The starting design is a 118-residue nanobody that lies against a helical stretch of YajD, a putative HNH nuclease from Eubacteriales. All structures and binding effects described here come from computation, and none has been measured.

Target sequence: MRIELFDAIKQGDTRKFYKSKEWLAKRSQIKIRDNNECQKCKRRGRYSKATCVHHKKHLKDYPELALTDDNLESLCDPCHNEEHPEKLIKKESSKKFINEERWE

Starting nanobody: QVQLQESGGGLVQAGGSLRLSCAGSGRSISDYFVAWFRQAPGKEREFVSSIYFELDFEVYRDSVKGRFTIARDNAANAVYLQMNSLKPEDTAVYYCAAELASTGTSYWGQGTQVTVSS

Predicted complex (target, then binder):
């Protein structure tokens, strides 16, 4: 991962990372790997279409794992919300992709 | 929707070359994020290379960098994987896959076998 993206994450500017072509390509790779299926629902024996790609170890705490395949999985909105209950109270304020990672 | 067909696999000696083709039909493949994956018997499917057409951005797994090249041919509606300096560990079924960014829908080809003999 480029040093400028790593530094941006550490400084709290995660929007630069989520707009990067590195992230966009990785996100698409992971969605293909996961067959566009929420992995938490799949483990529970259910089907749900994925709407985002989630960092298992959070981006701000583990920027070195930002593009690590095993740290990434596709989730649907309800499953993603379970991982980030604090964000149900506060909508992201300009971040492109935590809630806006969906493609139209 | 797009349909994907891989071709160009076969048997080759170590150090040799093959060119895989992923031909799209039904839609322009240039609207998609396109990737190659491979799977050897008894192993998990692994990412090999991808091309993001609008960003002109190519990604390679570390073990194939400098040996493999992904390229597009818009006139043929195809993506190619040029594989040089092939090694026995490159032996696998190679799959072409595509994601339509607007829907997030993924499409897979049937796969083509690559066998590299020592």
């Amino acid at each position: 991962m480029r040093i400028e993206l790593f530094d941006a994450i550490k400084q709290g500017d995660t929007r630069k990372f989520y707009k990067s072509k590195e992230w966009l390509a990785k996100r698409s790779q992971i969605k293909i790997r996961d067959n566009n299926e929420c992995q938490k629902c799949k483990r529970r024996g259910r089907y749900s279409k994925a709407t985002c790609v989630h960092h298992k170890k959070h981006l701000k705490d583990y920027p070195e794992l930002a593009l690590t395949d095993d740290n990434l999985e596709s989730l649907c909105d309800p499953c993603h919300n379970e991982e980030h209950p604090e964000k149900l109270i506060k909508k992201e304020s300009s971040k492109k992709f935590i809630n806006e990672e969906r493609w139209e | 929707q797009v349909q994907l067909q891989e071709s160009g696999g076969g048997l080759v000696q170590a150090g040799g070359s093959l060119r895989l083709s992923c031909a799209g039909s039904g839609r322009s493949i240039s609207d998609y994020f396109v990737a190659w994956f491979r799977q050897a018997p008894g192993k998990e499917r692994e990412f090999v290379s991808s091309i993001y057409f609008e960003l002109d951005f190519e990604v390679y797994r570390d073990s194939v960098k400098g040996r493999f090249t992904i390229a597009r041919d818009n006139a043929a509606n195809a993506v190619y994987l040029q594989m040089n300096s092939l090694k026995p560990e490159d032996t696998a079924v190679y799959y072409c896959a595509a994601e339509l960014a607007s829907t997030g829908t993924s499409y897979w080809g049937q796969g083509t076998q690559v066998t590299v003999s020592s």

Residues are numbered sequentially along each chain, without an antibody numbering scheme. The binder's CDR2 residues Tyr52, Leu55 and Phe57 cover the target's Lys21, Glu22, Leu24 and Ala25. Further along, the target's Ile32 is surrounded by Phe33 of CDR1, the framework residues Phe37 and Trp108, and Ala97, Glu99 and Ser106 of CDR3. The binder's Phe47 touches the target's Gln29, and the CDR3 backbone hydrogen-bonds to the target's Asn36 and Lys49.

Each trial mutates the working design, meaning the best binder so far, and is judged against it.

## Trial 1: position 106

The first mutation puts isoleucine in place of Ser106, a CDR3 residue that touches the target's Ile32. For this variant, the interface is predicted to bind far better. Ile106 keeps that contact and also reaches the target's loop residues Asn35 and Asn36. A branched hydrocarbon probably suits the nonpolar Ile32 better than a hydroxyl does, while filling space beside the loop. The mutation enters the working design.

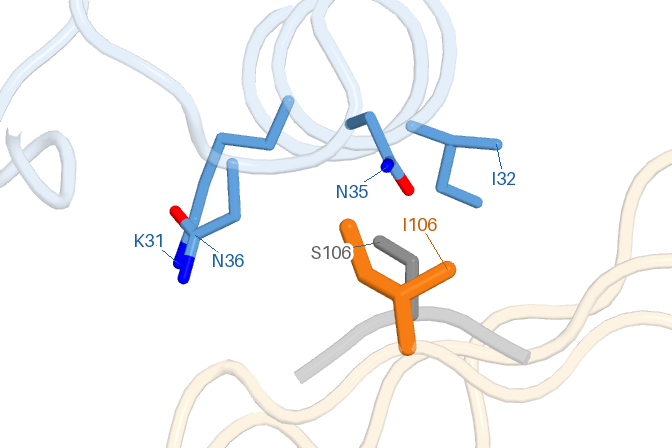
Isoleucine in place of Ser106 near the target's Ile32, Asn35 and Asn36, with the old side chain gray, the new one orange and target residues blue. Throughout, dashed lines are the polar contacts of just the one model drawn; the description keeps to bonds found in a majority of the models.

## Trial 2: positions 33, 57 and 99

This trial puts isoleucine in place of Phe33, threonine in place of Phe57 and aspartate in place of Glu99. On the target, Phe33 covers Ala25, Ser28, Gln29 and Ile32, while Phe57 covers Lys21, Glu22 and Ala25. Glu99 touches Ile32, hydrogen-bonds to Ser28 and forms a salt bridge with Lys31.

With these mutations included, the binder is expected to fall far short of the working design, so they are dropped. The pose shifts, Ile33 retains only the target's Ser28 and Ile32, Thr57 makes no lasting contact, and Asp99 loses its polar bonds. All three side chains are smaller and probably lack reach, though their effects cannot be separated.

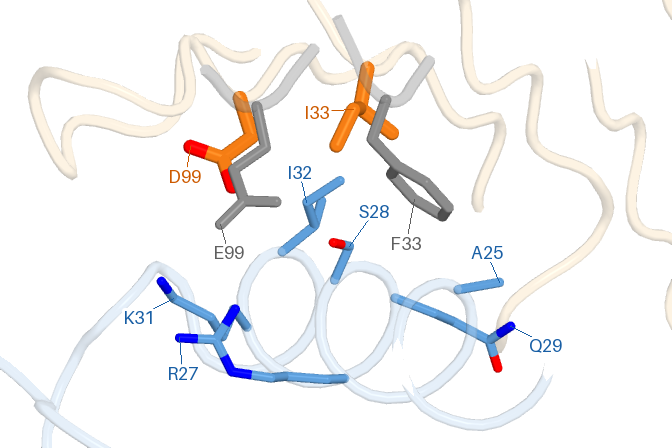
Isoleucine in place of Phe33 and aspartate in place of Glu99, with the target's Ala25, Ser28, Gln29, Lys31 and Ile32.

## Trial 3: position 52

Next comes valine in place of Tyr52, which in the working design rests against the target's Leu24. The mutation is expected to leave the strength of the complex about unchanged. Val52 touches the target's Ala25 instead, suggesting that one nonpolar contact can substitute for another and that a ring is dispensable here. Tyr52 stays for now.

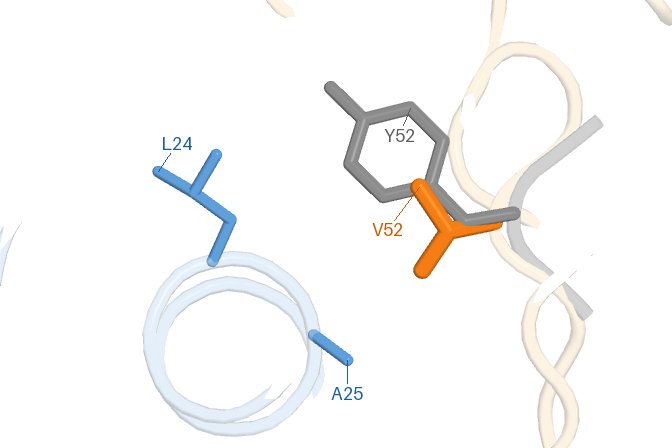
Valine in place of Tyr52, with the target's Leu24 and Ala25.

## Trial 4: positions 97 and 99

This variant has isoleucine in place of Ala97 and asparagine in place of Glu99. Both original residues touch the target's Ile32, and Glu99 also bonds to its Ser28 and Lys31. The binder bearing the pair is predicted to stick far worse than the working design. No reliable placement emerges, so there are no new contacts to read. Crowding at 97 and lost charge at 99 are both plausible causes, and neither mutation is kept.

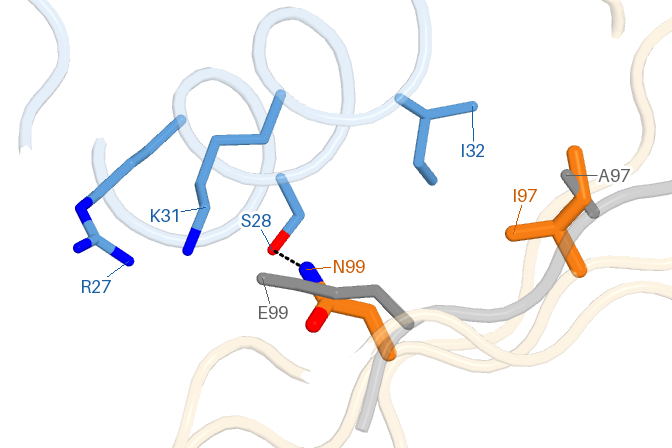
Isoleucine in place of Ala97 and asparagine in place of Glu99, with the target's Ser28, Lys31 and Ile32.

## Trial 5: positions 55, 57 and 106

The mutations are isoleucine in place of Leu55, leucine in place of Phe57 and tyrosine in place of Ile106. Leu55 and Phe57 share the target's surface from Lys21 to Ala25, while Ile106 meets its Ile32, Asn35 and Asn36. Versus the working design, this variant is probably a far weaker binder, and it is discarded. Its position on the target is uncertain. Reshaping both ends of the interface may disturb the fit, but no single mutation can be blamed.

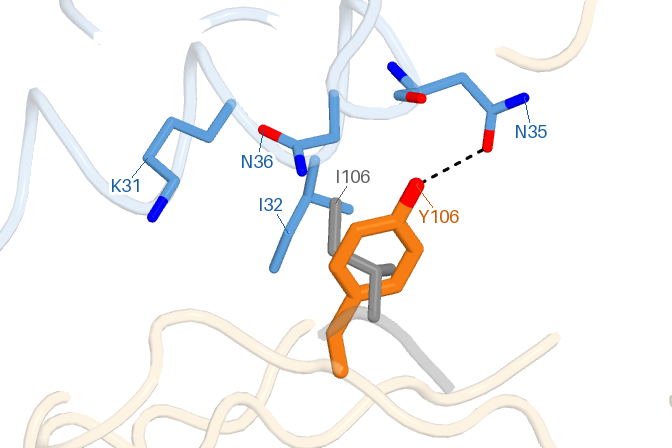
Tyrosine in place of Ile106, with the target's Ile32, Asn35 and Asn36.

## Trial 6: position 97

The sole mutation is methionine in place of Ala97, whose methyl group meets the target's Ile32. The resulting interface is predicted to bind far worse, and the model yields no dependable arrangement of the complex. Several binder side chains already surround the target's Ile32, so there is probably too little room for a long one. The same crowding could account for the isoleucine variant in trial 4. Ala97 remains.

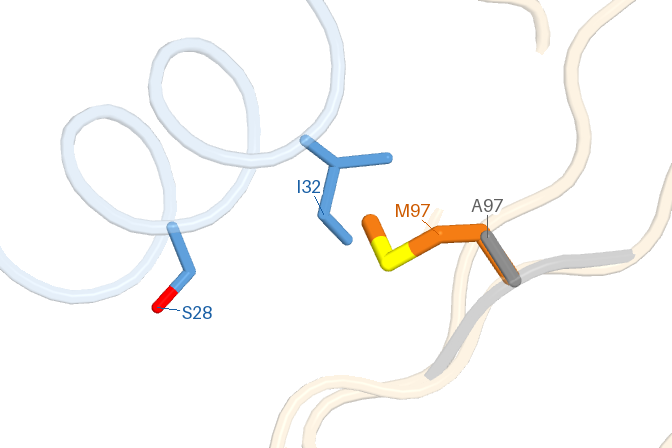
Methionine in place of Ala97, laid onto the earlier design's pose, with the target's Ser28 and Ile32.

## Trial 7: positions 57 and 97

Here the binder has lysine in place of Phe57 and glycine in place of Ala97, which touch the target's Lys21 region and Ile32, respectively. With both included, it is expected to underperform the working design by a wide margin. Again the binder cannot be placed with confidence. Lysine trades a flat ring for a positive charge near the target's Lys21, and glycine removes a contacting methyl group. Either could be costly, and both are left behind.

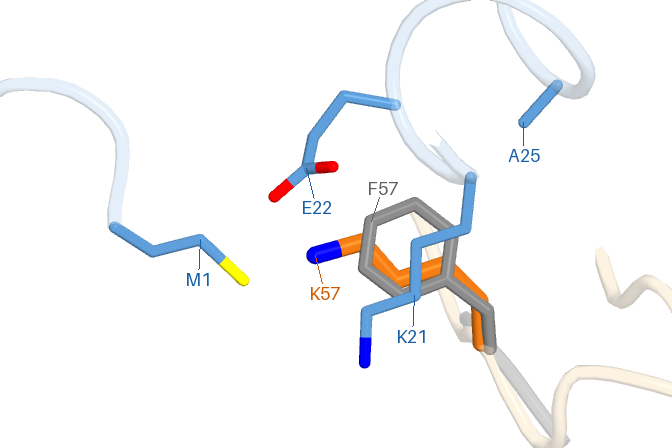
Lysine in place of Phe57, laid onto the earlier design's pose, with the target's Lys21, Glu22 and Ala25.

## Trial 8: positions 104 and 106

This trial puts aspartate in place of Gly104, whose backbone hydrogen-bonds to the target's Asn36, and proline in place of Ile106, which touches its Ile32, Asn35 and Asn36. The pair is expected to weaken the complex. Asp104 preserves the backbone bond without adding a contact, while Pro106 no longer reaches the target's Asn36. Proline's short reach and rigid backbone may be responsible, although its effect is not isolated. The working design stands.

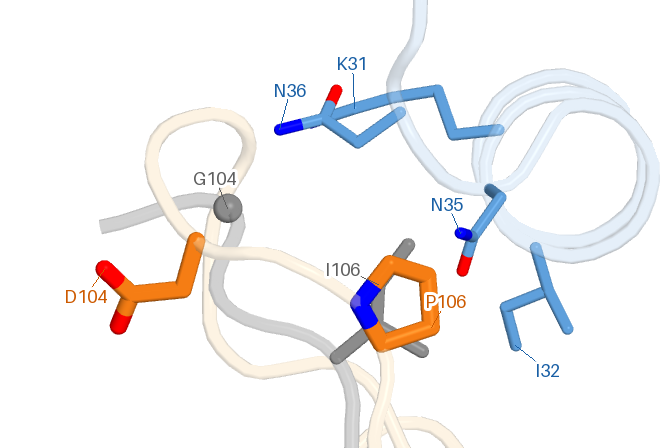
Aspartate in place of Gly104 and proline in place of Ile106, with the target's Lys31, Ile32, Asn35 and Asn36.

## Trial 9: positions 55 and 57

CDR2 receives tyrosine in place of both Leu55 and Phe57. The leucine touches the target's Lys21 and Leu24, and the phenylalanine its Lys21, Glu22 and Ala25. The binder bearing these mutations is predicted to stick better than the working design. The tyrosines meet the same target residues, so the contacts alone do not explain the gain. Their rings may cover the hydrocarbon parts of these side chains while their hydroxyls face water. Both are carried forward.

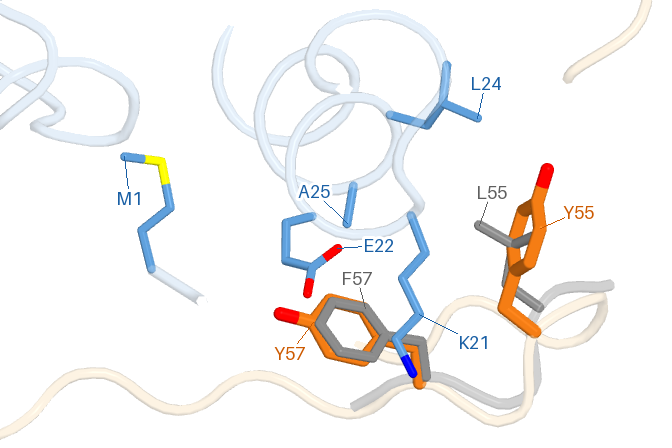
Tyrosines in place of Leu55 and Phe57, with the target's Lys21, Glu22, Leu24 and Ala25.

## Trial 10: positions 99 and 104

This variant has leucine in place of Glu99, the partner of the target's Ser28 and Lys31, and aspartate in place of Gly104, which now only grazes the target's Lys31 and Asn36. Versus the working design, it is probably the stronger binder, and both mutations are adopted.

Leu99 lies against the target's Ser28, Lys31 and Ile32. Asp104 takes over the salt bridge to Lys31 and hydrogen-bonds to Asn36 through its backbone. The pair seems to divide the labor, placing hydrocarbon beside Ile32 and supplying the charge from elsewhere in the loop. Asp104 forms no such bridge in trial 8, so its role may depend on its neighbors.

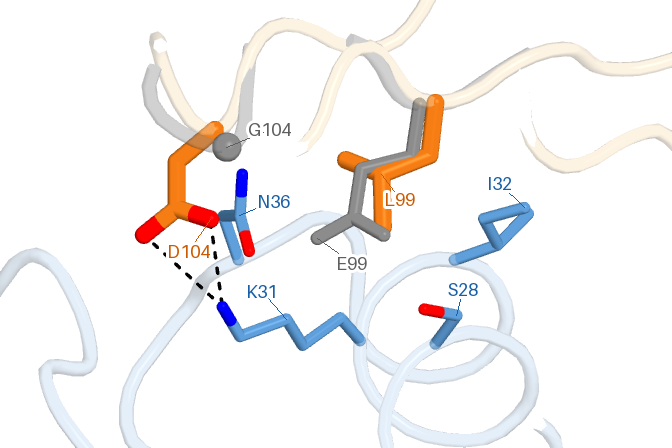
Leucine in place of Glu99 and aspartate in place of Gly104, with the target's Ser28, Lys31, Ile32 and Asn36.

## Trial 11: positions 33, 55 and 57

The mutations are tyrosine in place of Phe33, leucine in place of Tyr55 and phenylalanine in place of Tyr57. Phe33 spans the target from Ala25 to Ile32, and the tyrosines cover its Lys21 to Ala25. For this variant, the interface is predicted to bind about as well as before. Each replacement keeps its predecessor's contacts. Since the CDR2 mutations reverse trial 9, Tyr33 may be offsetting a loss, but it is not tested alone. The working design is unchanged.

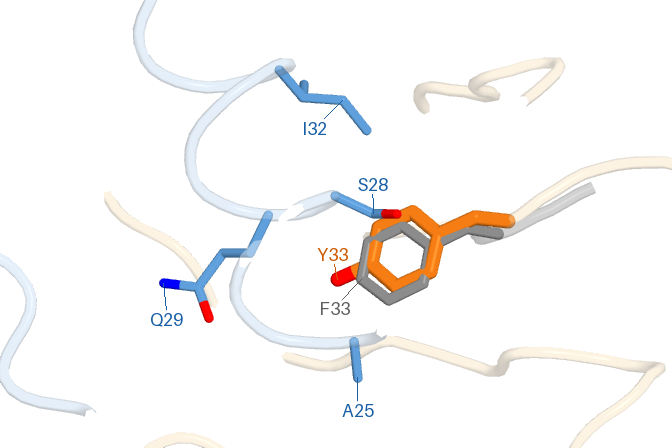
Tyrosine in place of Phe33, with the target's Ala25, Ser28, Gln29 and Ile32.

## Trial 12: positions 55 and 57

Now the binder has phenylalanine in place of Tyr55, which touches the target's Lys21 and Leu24, and lysine in place of Tyr57, which touches its Lys21, Glu22 and Ala25. With these included, it is expected to trail the working design by far. Phe55 keeps only the target's Lys21, and Lys57 finds no stable partner despite the nearby Glu22. A flexible charged chain appears to be a poor substitute for a ring, though Phe55 may share the cost. Both tyrosines stay.

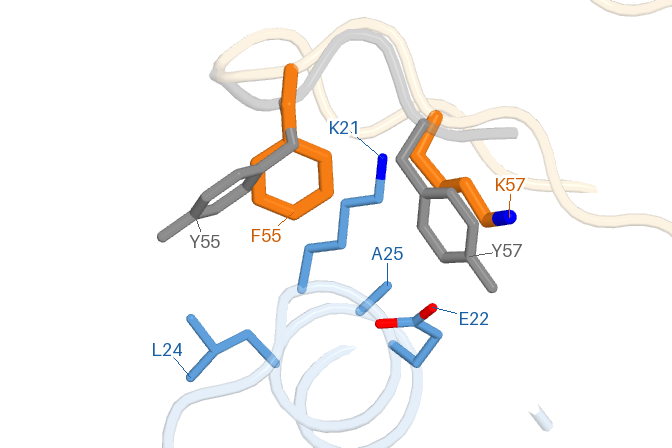
Phenylalanine in place of Tyr55 and lysine in place of Tyr57, with the target's Lys21, Glu22, Leu24 and Ala25.

## Trial 13: positions 52, 55 and 104

This trial puts tryptophan in place of Tyr52, asparagine in place of Tyr55 and proline in place of Asp104. The tyrosines cover the target's Lys21, Leu24 and Ala25 between them, and Asp104 bonds to its Lys31 and Asn36. The combination is expected to weaken the complex greatly. Trp52 keeps the old contacts, but Asn55 merely brushes the target's Lys21, and Pro104 retains the backbone bond without the salt bridge. Lost surface and lost charge may both contribute. None is retained.

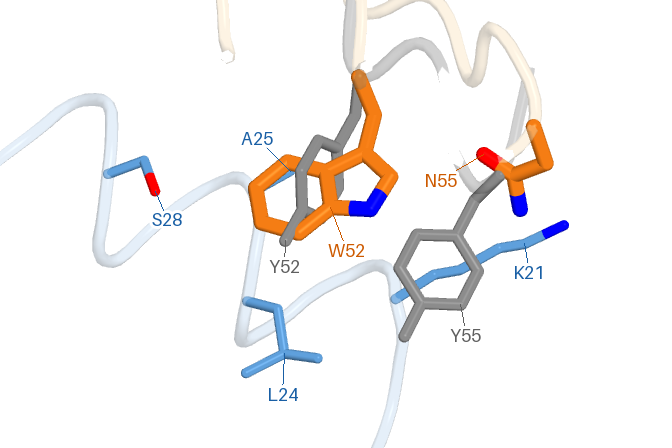
Tryptophan in place of Tyr52 and asparagine in place of Tyr55, with the target's Lys21, Leu24 and Ala25.

## Trial 14: positions 30, 52 and 101

The variant carries glycine in place of Ser30 in CDR1, leucine in place of Tyr52, and arginine in place of Ala101 in CDR3. Only Tyr52 has steady target contacts, with Leu24 and Ala25. This binder is predicted to stick better than the working design, and all three mutations are carried forward.

Leu52 adds the target's Lys21 to those contacts, Arg101 skims the target's Leu24 and Ser28, and Gly30 makes no lasting contact. The binder's Asp104 also gains a salt bridge with the target's Arg27. A closer CDR2 fit or a subtle adjustment of CDR3 could explain the gain, but the credit cannot be divided.

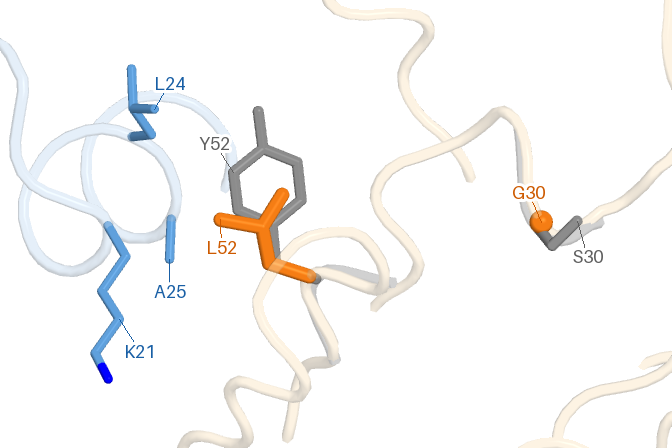
Leucine in place of Tyr52 and glycine in place of Ser30, with the target's Lys21, Leu24 and Ala25.

## Trial 15: positions 33 and 57

The mutations are glutamate in place of Phe33, which covers the target's Ala25, Ser28, Gln29 and Ile32, and leucine in place of Tyr57, which covers its Lys21, Glu22 and Ala25. Versus the working design, the variant is probably a far weaker binder, and it is set aside. Glu33 only hydrogen-bonds to the target's Ser28, and Leu57 reaches only Lys21. The binder's Ala97 also leaves the target's Ile32, and its Asp104 leaves Arg27. Removing both rings seems to loosen the whole interface.

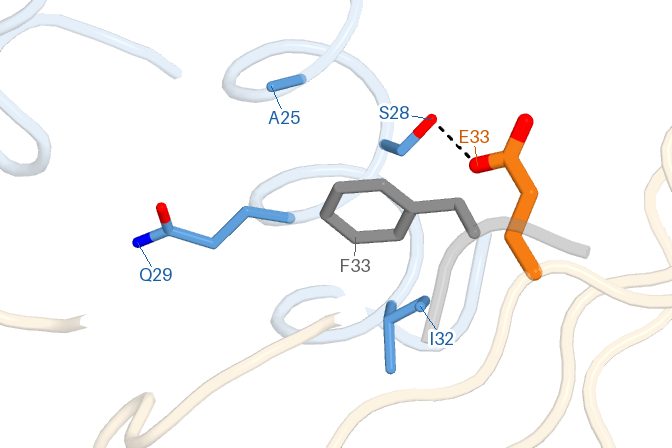
Glutamate in place of Phe33, with the target's Ala25, Ser28, Gln29 and Ile32.

## Trial 16: position 104

This trial puts leucine in place of Asp104, which forms salt bridges with the target's Arg27 and Lys31 and a backbone hydrogen bond with its Asn36. The variant's interface is predicted to bind worse. Leu104 still touches Lys31 and keeps the backbone bond, but it cannot pair with a charge. Because leucine and aspartate branch similarly and nothing else is mutated, the loss points to the negative charge. Asp104 stays.

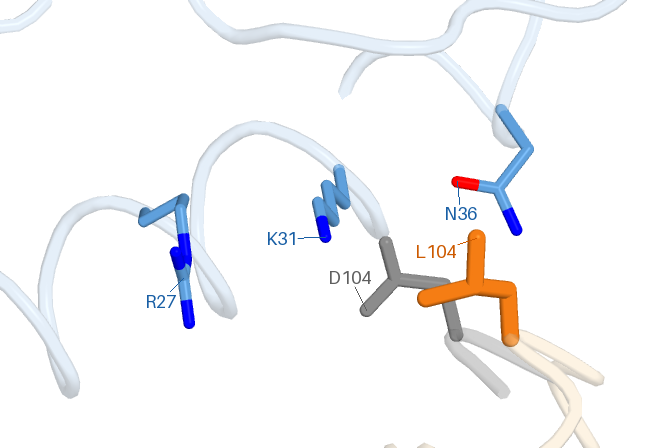
Leucine in place of Asp104, with the target's Arg27, Lys31 and Asn36.

## Trial 17: positions 57 and 106

Here the binder has isoleucine in place of Tyr57, which meets the target's Lys21, Glu22 and Ala25, and tyrosine in place of Ile106, which meets its Ile32, Asn35 and Asn36. With both included, it is expected to underperform the working design. Ile57 loses the target's Ala25. Tyr106 gains a hydrogen bond to the backbone of the target's Asn35 but gives up Ile32. The new bond apparently does not repay the lost nonpolar contacts, and neither mutation is kept.

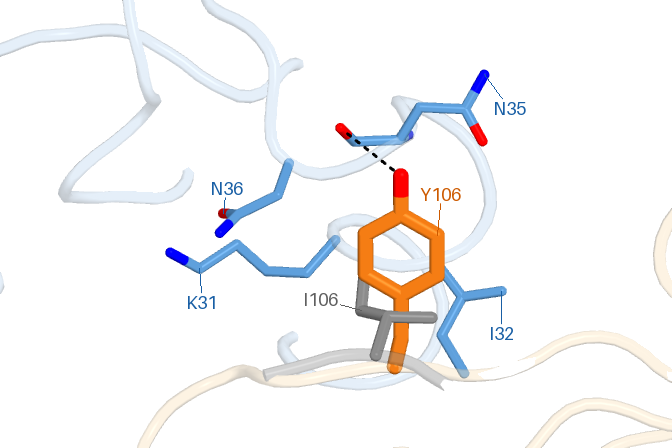
Tyrosine in place of Ile106, with the target's Ile32, Asn35 and Asn36.

## Trial 18: positions 33 and 101

This variant has asparagine in place of Phe33, the ring spanning the target from Ala25 to Ile32, and histidine in place of Arg101, which lightly touches its Leu24 and Ser28. The pair is expected to weaken the complex and is not adopted. Asn33 only hydrogen-bonds to the target's Ser28, and His101 has no persistent contact. The binder's Leu52, Tyr55 and Tyr57 also lose contacts. The missing ring is the likelier cause, since Arg101 has little contact to lose.

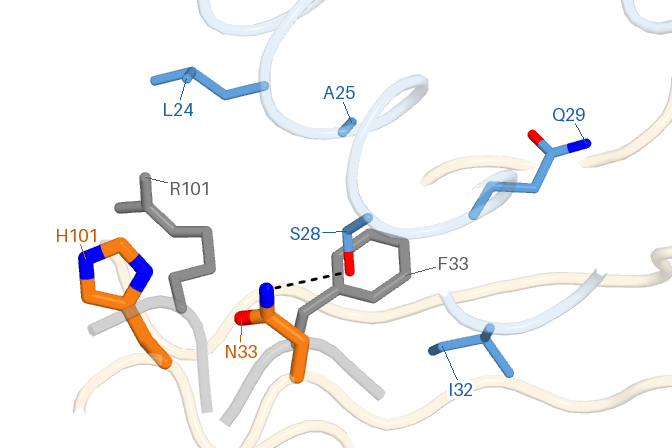
Asparagine in place of Phe33 and histidine in place of Arg101, with the target's Leu24, Ala25, Ser28, Gln29 and Ile32.

## Trial 19: position 33

Asparagine in place of Phe33 now appears alone, replacing the ring that touches the target's Ala25, Ser28, Gln29 and Ile32. This binder is predicted to stick worse than the working design. Asn33 touches and hydrogen-bonds to Ser28 only, and the same CDR2 contacts disappear as in trial 18. The binder's Thr103 and Trp108 gain hydrogen bonds, evidently without making up the difference. This mutation is thus enough to incur a predicted loss, suggesting that the ring both covers the helix and helps seat CDR2. Phe33 remains.

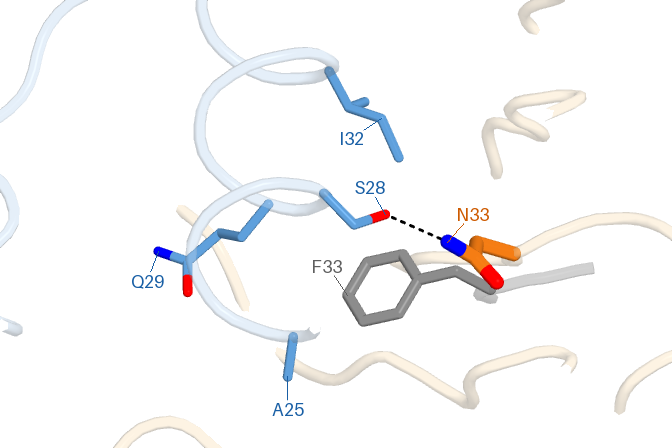
Asparagine in place of Phe33, with the target's Ala25, Ser28, Gln29 and Ile32.

## The final design

The best design overall is that of trial 14, which has a confidently modelled interface and is predicted to bind far better than the start. It carries Gly30, Leu52, Tyr55, Tyr57, Leu99, Arg101, Asp104 and Ile106.

Final nanobody: QVQLQESGGGLVQAGGSLRLSCAGSGRSIGDYFVAWFRQAPGKEREFVSSILFEYDYEVYRDSVKGRFTIARDNAANAVYLQMNSLKPEDTAVYYCAALLRSTDTIYWGQGTQVTVSS

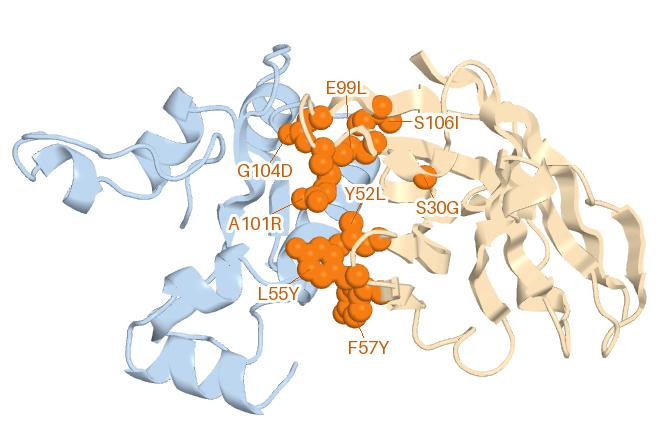
The final complex, with the target pale blue, the binder pale orange and side chains that differ from the start as orange spheres.

## What the target wants from a binder

The predictions favor a close nonpolar fit around the target's Ile32. The binder provides it with isoleucine at 106, a small alanine at 97 and leucine at 99 (adopted together with Asp104), alongside the unmutated Phe37 and Trp108. They also favor a negative charge at binder position 104, facing the target's Arg27 and Lys31.

Along the helix, the predictions favor aromatic rings at binder positions 33 and 57, either phenylalanine or tyrosine. Near the target's Lys21 and Leu24, binder position 55 does well with tyrosine or leucine, while 52 accepts varied shapes and ends as leucine. The value of the binder's Gly30 and Arg101 is unresolved.

The predictions disfavor bulk at binder position 97, small polar side chains at 33 and removal of the charge at 104. Every variant without a ring at 57, or with proline or tyrosine at 106, is also predicted to bind worse, though always in company with other mutations. On this target, trading broad nonpolar contact for a new hydrogen bond is repeatedly predicted to be a poor exchange.